The binder covers a helical surface of a DUF2203 domain-containing protein from a Halobacteriovoraceae bacterium, where hydrophobic side chains lie among charged ones. Everything said here about structure and binding is computed, not measured.

Target sequence: MELNVHNIYHLNHEKKFTEDEAYELVNLLHAITPKTRNKINSLNTQLENHKFDNTRSEEIQNELNTLIHKWSEKVRRLGGIPLALYKVRIPAEQGYYIWEFPKADIEFFS

Starting design, an 85-residue minibinder: MSREEFMRMFRALVRLFKRRAKKKEPDDEEVEFIKDILEDMMEVVNADQAFDLFDYFDDFEYSNPDLRRFIIQMQLKLRESRRRD

Modelled complex:
């Protein structure tokens, strides 16, 4: 039985967060999300500036897709479920939490 | 990002690995992920603030040499970004 990072995010479909653990995850989500948001905002500006250059626009879109994928994978490895960019489901014993950037708080649903 | 926010985030990362890895020491893949998260944190920290990352690292029960070397590099980067010539 392997207990490495790959096992963590592959086995984390069974990991249930307590409320304290969910807030710890939210702290980490606040750590990783601003970098992605800033890069995406910058690339969206560049995309507008190059909207008539098909080659450059395609390159920018590929970078955007890569950033979104990397952010989503970080969320999964931390134990969350990325529902959308900046929106994360956090599994709990009797339901789940929803977090959305830039909120400090979470909502519980059962 | 304040020093207190950075410390809160760092402790959350340490607790995450201790609770989920079921090991005392992270493997190479886990170390790389920790480094990746720490790099994200450093991009949002105020470079003008004096951070001594070793104050926080000595409370860390993990004693991984690769991670320790990475923290030293981060500390050096923080000192360089604050330097005025």
């Amino acid at each position: 039985m392997e207990l490495n990072v790959h096992n963590i995010y592959h086995l984390n479909h069974e990991k249930k967060f307590t409320e304290d653990e969910a807030y710890e995850l939210v702290n980490l989500l606040h750590a990783i999300t601003p970098k992605t948001r800033n890069k995406i905002n910058s690339l969206n500006t560049q995309l507008e500036n190059h909207k008539f250059d098909n080659t450059r626009s395609e390159e920018i879109q590929n970078e955007l897709n890569t950033l979104i994928h990397k952010w989503s994978e970080k969320v999964r490895r931390l134990g969350g479920i990325p529902l959308a960019l900046y929106k994360v489901r956090i599994p709990a014993e009797q339901g789940y939490y929803i977090w959305e950037f830039p909120k400090a708080d979470i909502e519980f649903f059962s | 990002m304040s020093r207190e926010e950075f410390m809160r985030m760092f402790r959350a990362l340490v607790r995450l690995f201790k609770r989920r890895a079921k090991k005392k020491e992270p493997d190479d893949e886990e170390v790389e992920f920790i480094k990746d998260i720490l790099e994200d944190m450093m991009e949002v920290v105020n470079a003008d603030q004096a951070f001594d990352l070793f104050d926080y690292f000595d409370d860390f029960e993990y004693s991984n040499p690769d991670l320790r070397r990475f923290i030293i590099q981060m500390q050096l980067k923080l000192r360089e970004s604050r330097r005025r010539d």

Each trial edits the incumbent, the best binder so far, and is judged against it.

Trial 1 makes D40A in helix 2, and our model suggests that it hinders recognition of the target. Binder Asp40 rests against target Ile32 and forms salt bridges with target Lys35 and Lys74. Alanine cannot pair with either lysine, which may explain why no reliable complex emerges.

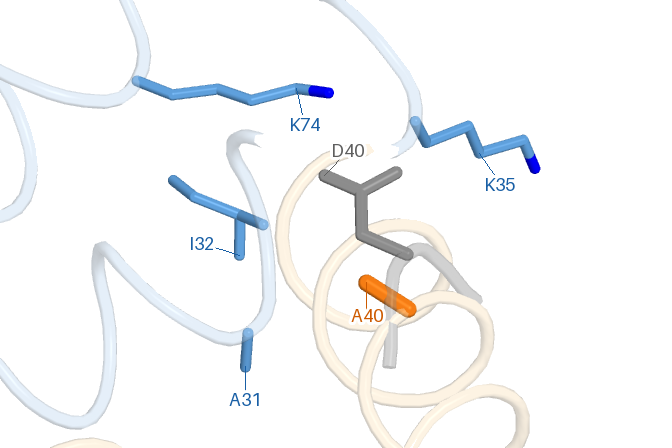
D40A, old side chain gray and new orange, with target Ile32, Lys35 and Lys74 in blue. Throughout, dashed lines are the polar contacts of just the one model drawn; the text goes by what most predictions agree on, which may be fewer bonds.

Trial 2 pairs A12W with E29W, and my read of the prediction is a probable loss in affinity. Ala12, in binder helix 1, fits against target Glu24 and Leu28, while binder Glu29 only grazes target Arg77. The variant's placement is uncertain. Tryptophan may be too bulky at position 12, but neither edit is tested alone.

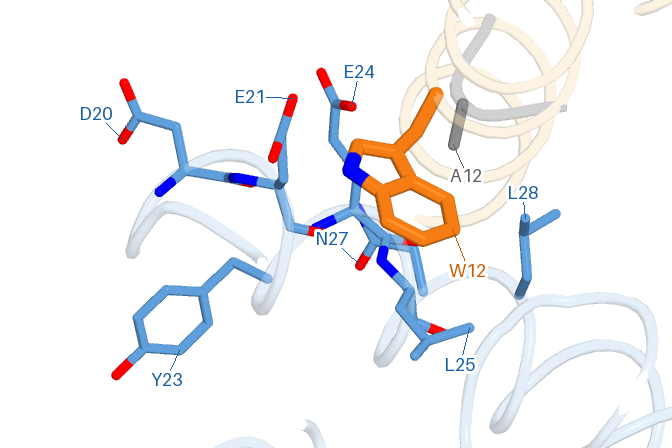
A12W, overlaid on the earlier pose, with target Glu24, Asn27 and Leu28.

Introduced together in trial 3, L13Q and R19Q severely compromise predicted affinity. In binder helix 1, Leu13 covers target Leu28, and Arg19 pairs with target Glu21 and Glu24. Glutamine makes the first site polar and the second neutral, and either could account for the lack of a dependable pose.

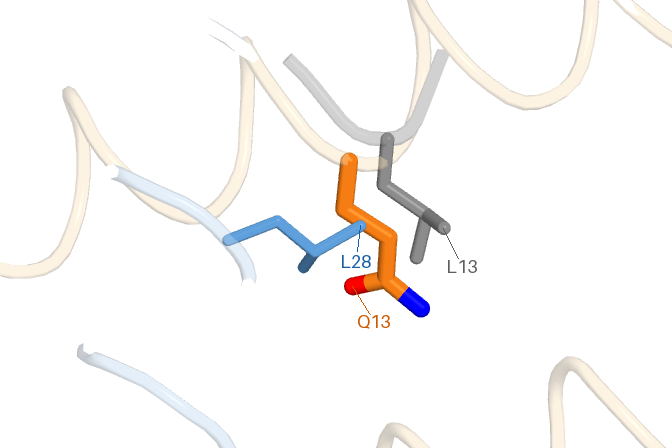
L13Q with target Leu28.

Trial 4 combines K23R, F33Y and D40N, which our model suggests greatly hinder recognition. Binder Lys23 sits in a loop without lasting target contact, but binder Phe33 lies against target Lys74, Arg77 and Leu78. Tyrosine adds a hydroxyl there, while asparagine removes the charge at position 40. With no trustworthy pose, the causes cannot be separated.

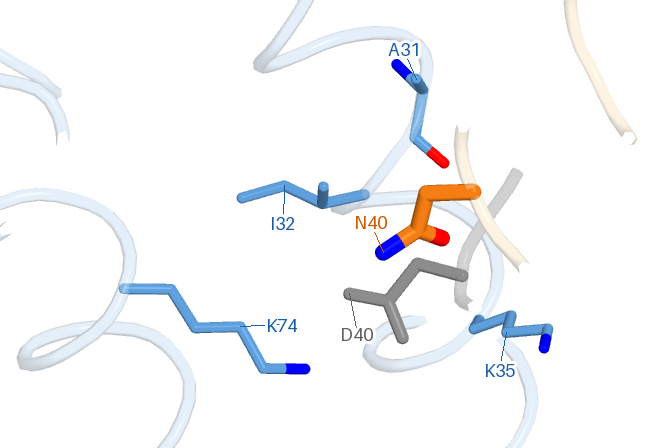
D40N with target Ile32, Lys35 and Lys74.

Here's my read on trial 5, R15F with A21F: probably a gain in modelled affinity. Binder Arg15 gives up its salt bridge to target Glu24, and neither new phenylalanine in helix 1 touches the target consistently. Binder Met41 newly meets target Ala31, but the contacts do not really explain the gain. Both edits enter the incumbent.

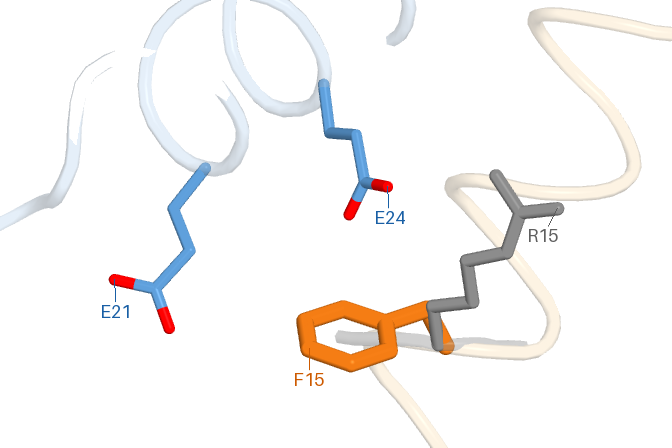
R15F with target Glu21 and Glu24.

In trial 6, F33I and V44M leave predicted affinity badly compromised. Isoleucine replaces the broad ring lying on target Lys74, Arg77 and Leu78, and methionine lengthens a compact side chain against target Ala31 and Pro34. No convincing pose results. Both edits remain hydrophobic, so shape probably matters along helix 2.

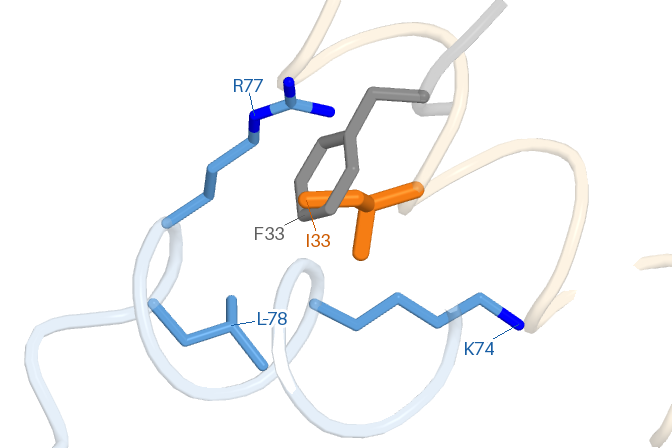
F33I with target Lys74, Arg77 and Leu78.

Trial 7 brings A12S, F15R and L16F, and our model suggests that they enhance recognition. Binder Ser12 keeps alanine's contact with target Leu28 and adds a hydrogen bond to target Asn27. Restored Arg15 again pairs with target Glu24. Where binder Leu16 just brushed target Leu78, phenylalanine reaches both Leu28 and Leu78, plausibly filling the hydrophobic patch better. The pose also shifts, so credit cannot be divided. All three edits carry forward.

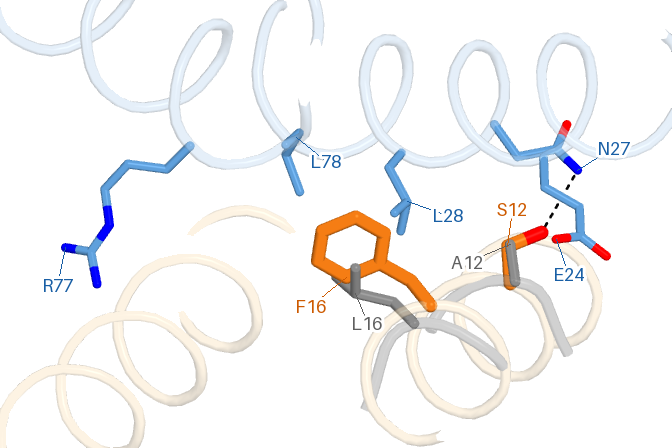
A12S and L16F with target Glu24, Asn27, Leu28 and Leu78.

For trial 8, L13Y, E29I and E43F, I read the prediction as a likely loss in affinity. Binder Tyr13 still covers target Leu28, and Ile29 loses the faint contact with target Arg77. Binder Phe43 extends glutamate's contact with target Lys35 to Pro34 and Asn38. However, binder Arg8, Met9 and Ser12 each lose a contact, so the added bulk may unsettle helix 1.

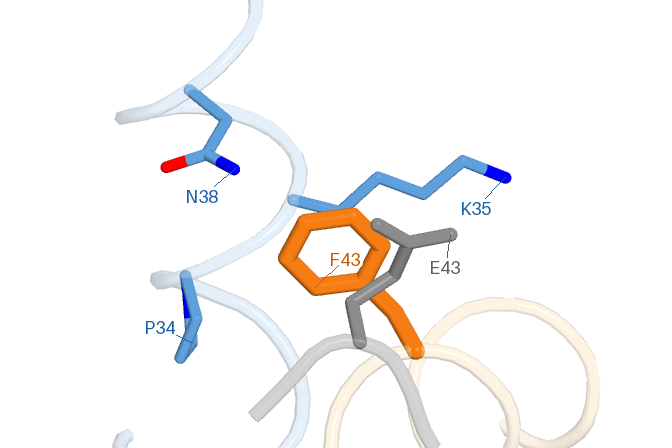
E43F with target Pro34, Lys35 and Asn38.

Introduced alone in trial 9, D40Q lowers computed affinity. Glutamine still lies against target Ile32 and Lys35, but the salt bridges to Lys35 and Lys74 disappear. Binder Glu43 picks up the Lys35 pairing, apparently without compensating. Together with D40A, this points to a need for negative charge at position 40.

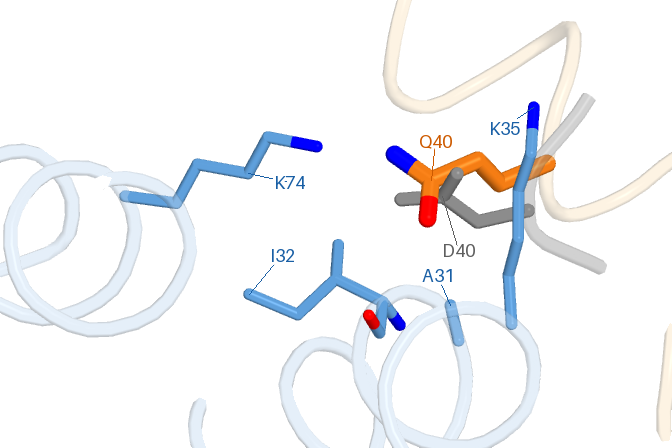
D40Q with target Ile32, Lys35 and Lys74.

Trial 10 makes R20K in helix 1, and our model suggests that it greatly enhances recognition. Arginine donates a hydrogen bond to the backbone of target Arg77, whereas lysine hardly reaches that residue. Binder Glu43 gains a hydrogen bond to target Asn38, while Arg8, Met9 and Arg15 of the binder lose packing contacts. These changes offer no clear reason for so large an effect. R20K joins the incumbent.

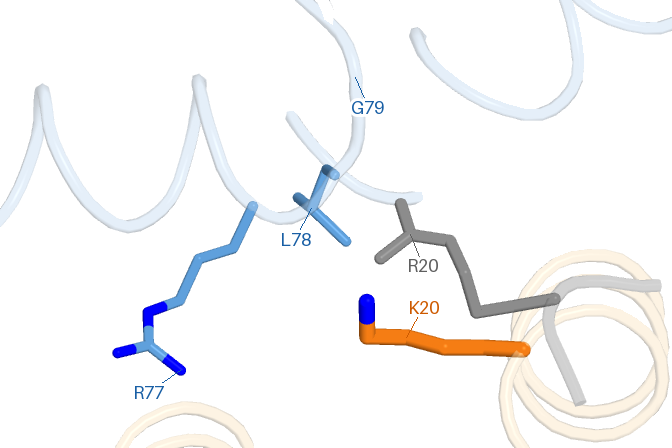
R20K with target Arg77, Leu78 and Gly79.

My read on trial 11, R8I, L13D and I37V, is probably a large loss in predicted affinity. Binder Arg8 only skims target Asn27, but Leu13 covers target Leu28, and binder Ile37 meets target Ile32 and Lys74. Aspartate puts a charge against a hydrophobic residue, and valine shortens the reach from helix 2. Either could explain why the model cannot settle on a pose.

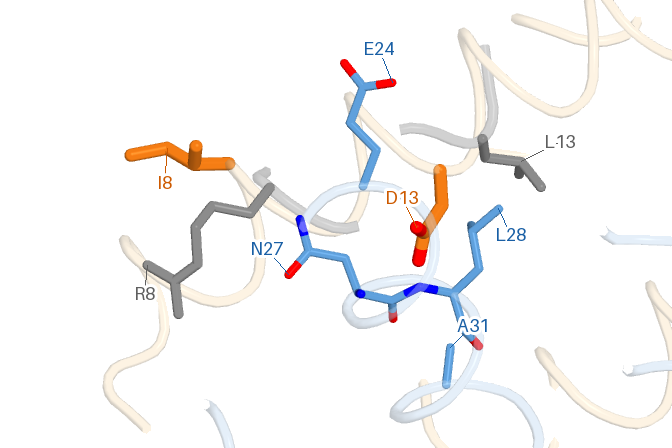
L13D and R8I, overlaid on the earlier pose, with target Asn27 and Leu28.

With E43P and L53M in trial 12, predicted affinity falls sharply. Proline gives up glutamate's hydrogen bond to target Asn38 and most of its contact with target Lys35, and binder Val44 leaves target Pro34. Lacking a backbone NH, proline may distort helix 2. Position 53, in helix 3, has no lasting target contact, although its share is untested.

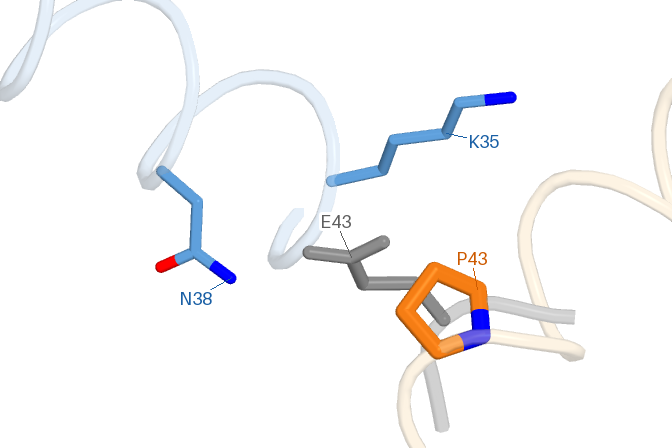
E43P with target Lys35 and Asn38.

Trial 13 joins D40N to Q73D, and our model suggests that recognition suffers greatly. Binder Asn40 touches target Ile32 and Lys35 but loses the salt bridge to target Lys74, and the hydrogen bond from binder Glu43 also goes. Position 73, in helix 4, makes no regular target contact. The result fits the need for an acid at position 40, though Q73D may contribute.

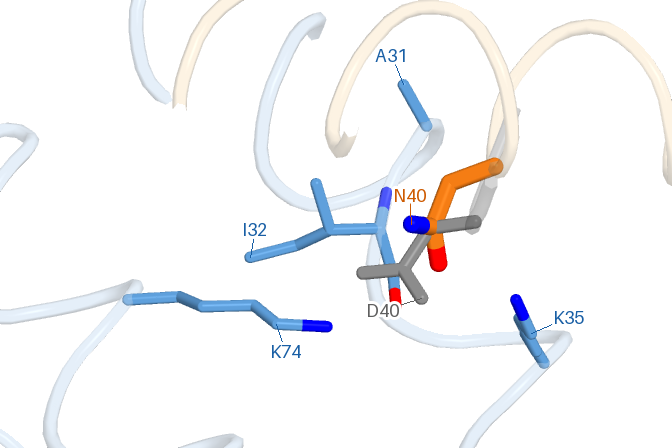
D40N with target Ile32, Lys35 and Lys74.

Here's my read on trial 14, E29D: probably weaker binding in the model. In the incumbent, Glu29 of helix 2 now forms a salt bridge with target Arg77, and aspartate keeps it. The shorter side chain may pair less comfortably or favor the helix less, but no lost contact accounts for the decline.

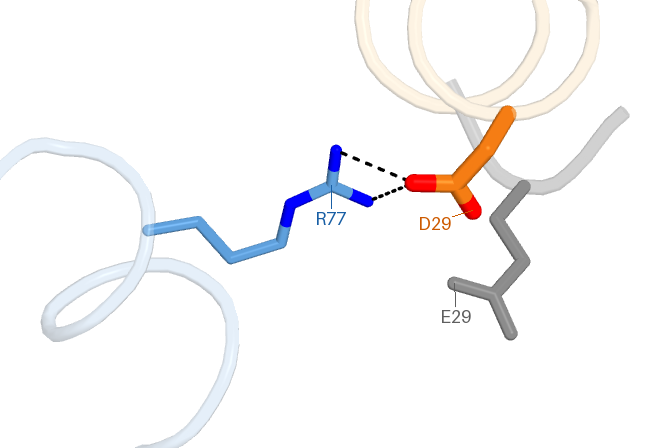
E29D with target Arg77.

Introduced together in trial 15, E29D and E30M heavily compromise computed affinity. Binder Asp29 again pairs with target Arg77, which position 30 only grazes as either glutamate or methionine. Farther along helix 2, Glu43 loses its hydrogen bond to target Asn38. The drop exceeds that of E29D alone, implicating E30M.

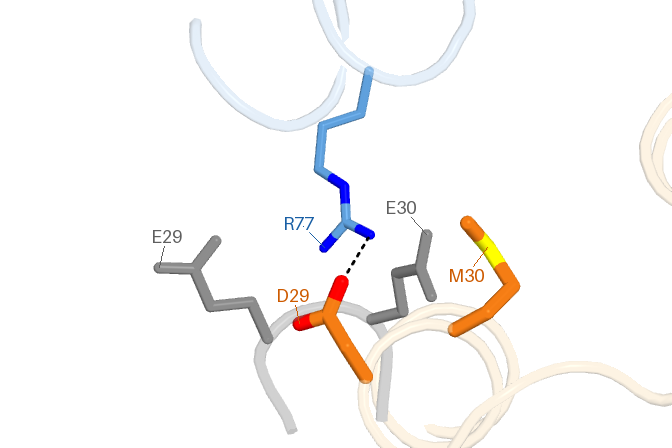
E29D and E30M with target Arg77.

Trial 16 makes E30M alone, and our model suggests that it strongly hinders recognition. Contact with target Arg77 stays marginal, and the hydrogen bond to target Asn38 is again lost. Glutamate may supply longer-range attraction to this basic part of the target, though direct contacts leave the size of the loss unexplained.

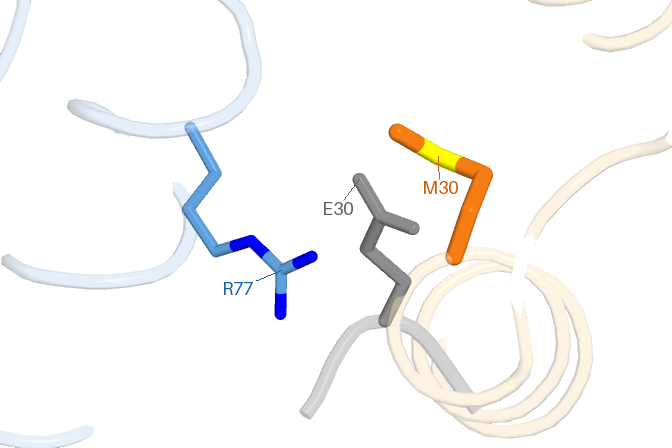
E30M with target Arg77.

The best design overall is the incumbent from trial 10, carrying A12S, L16F, R20K and A21F. Its interface is modelled with confidence, and it is predicted to bind far better than the start.

Final sequence: MSREEFMRMFRSLVRFFKRKFKKKEPDDEEVEFIKDILEDMMEVVNADQAFDLFDYFDDFEYSNPDLRRFIIQMQLKLRESRRRD

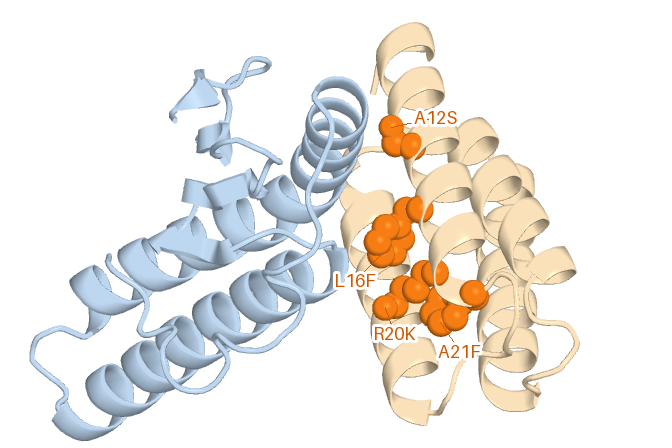
The final complex, target pale blue and binder pale orange, with side chains that differ from the start as orange spheres.

The predictions favor a binder that covers target Leu28, Ile32 and Leu78 with well-fitted hydrophobic side chains: Leu13, Phe16, Phe33 and Ile37, with Met9, Met41 and Val44 extending the cover over target Ala31 and Pro34. Binder position 12 appears to suit a small residue such as serine, which reaches target Asn27. Much of this evidence comes from combined edits.

Around that core, the predictions favor complementary charge. Binder Arg15 and Arg19 face target Glu24, although Arg15 seems dispensable. Binder Asp36 and Asp40 pair with target Lys74, and Glu43 meets target Lys35 and Asn38. Single edits support aspartate at binder position 40, glutamate at 29 and 30 near target Arg77, and lysine over arginine at 20. They argue against neutralizing positions 30 or 40 or shortening 29. Less certainly, the predictions disfavor bulk at 12, polar residues at 13, reshaping 33 and proline at 43.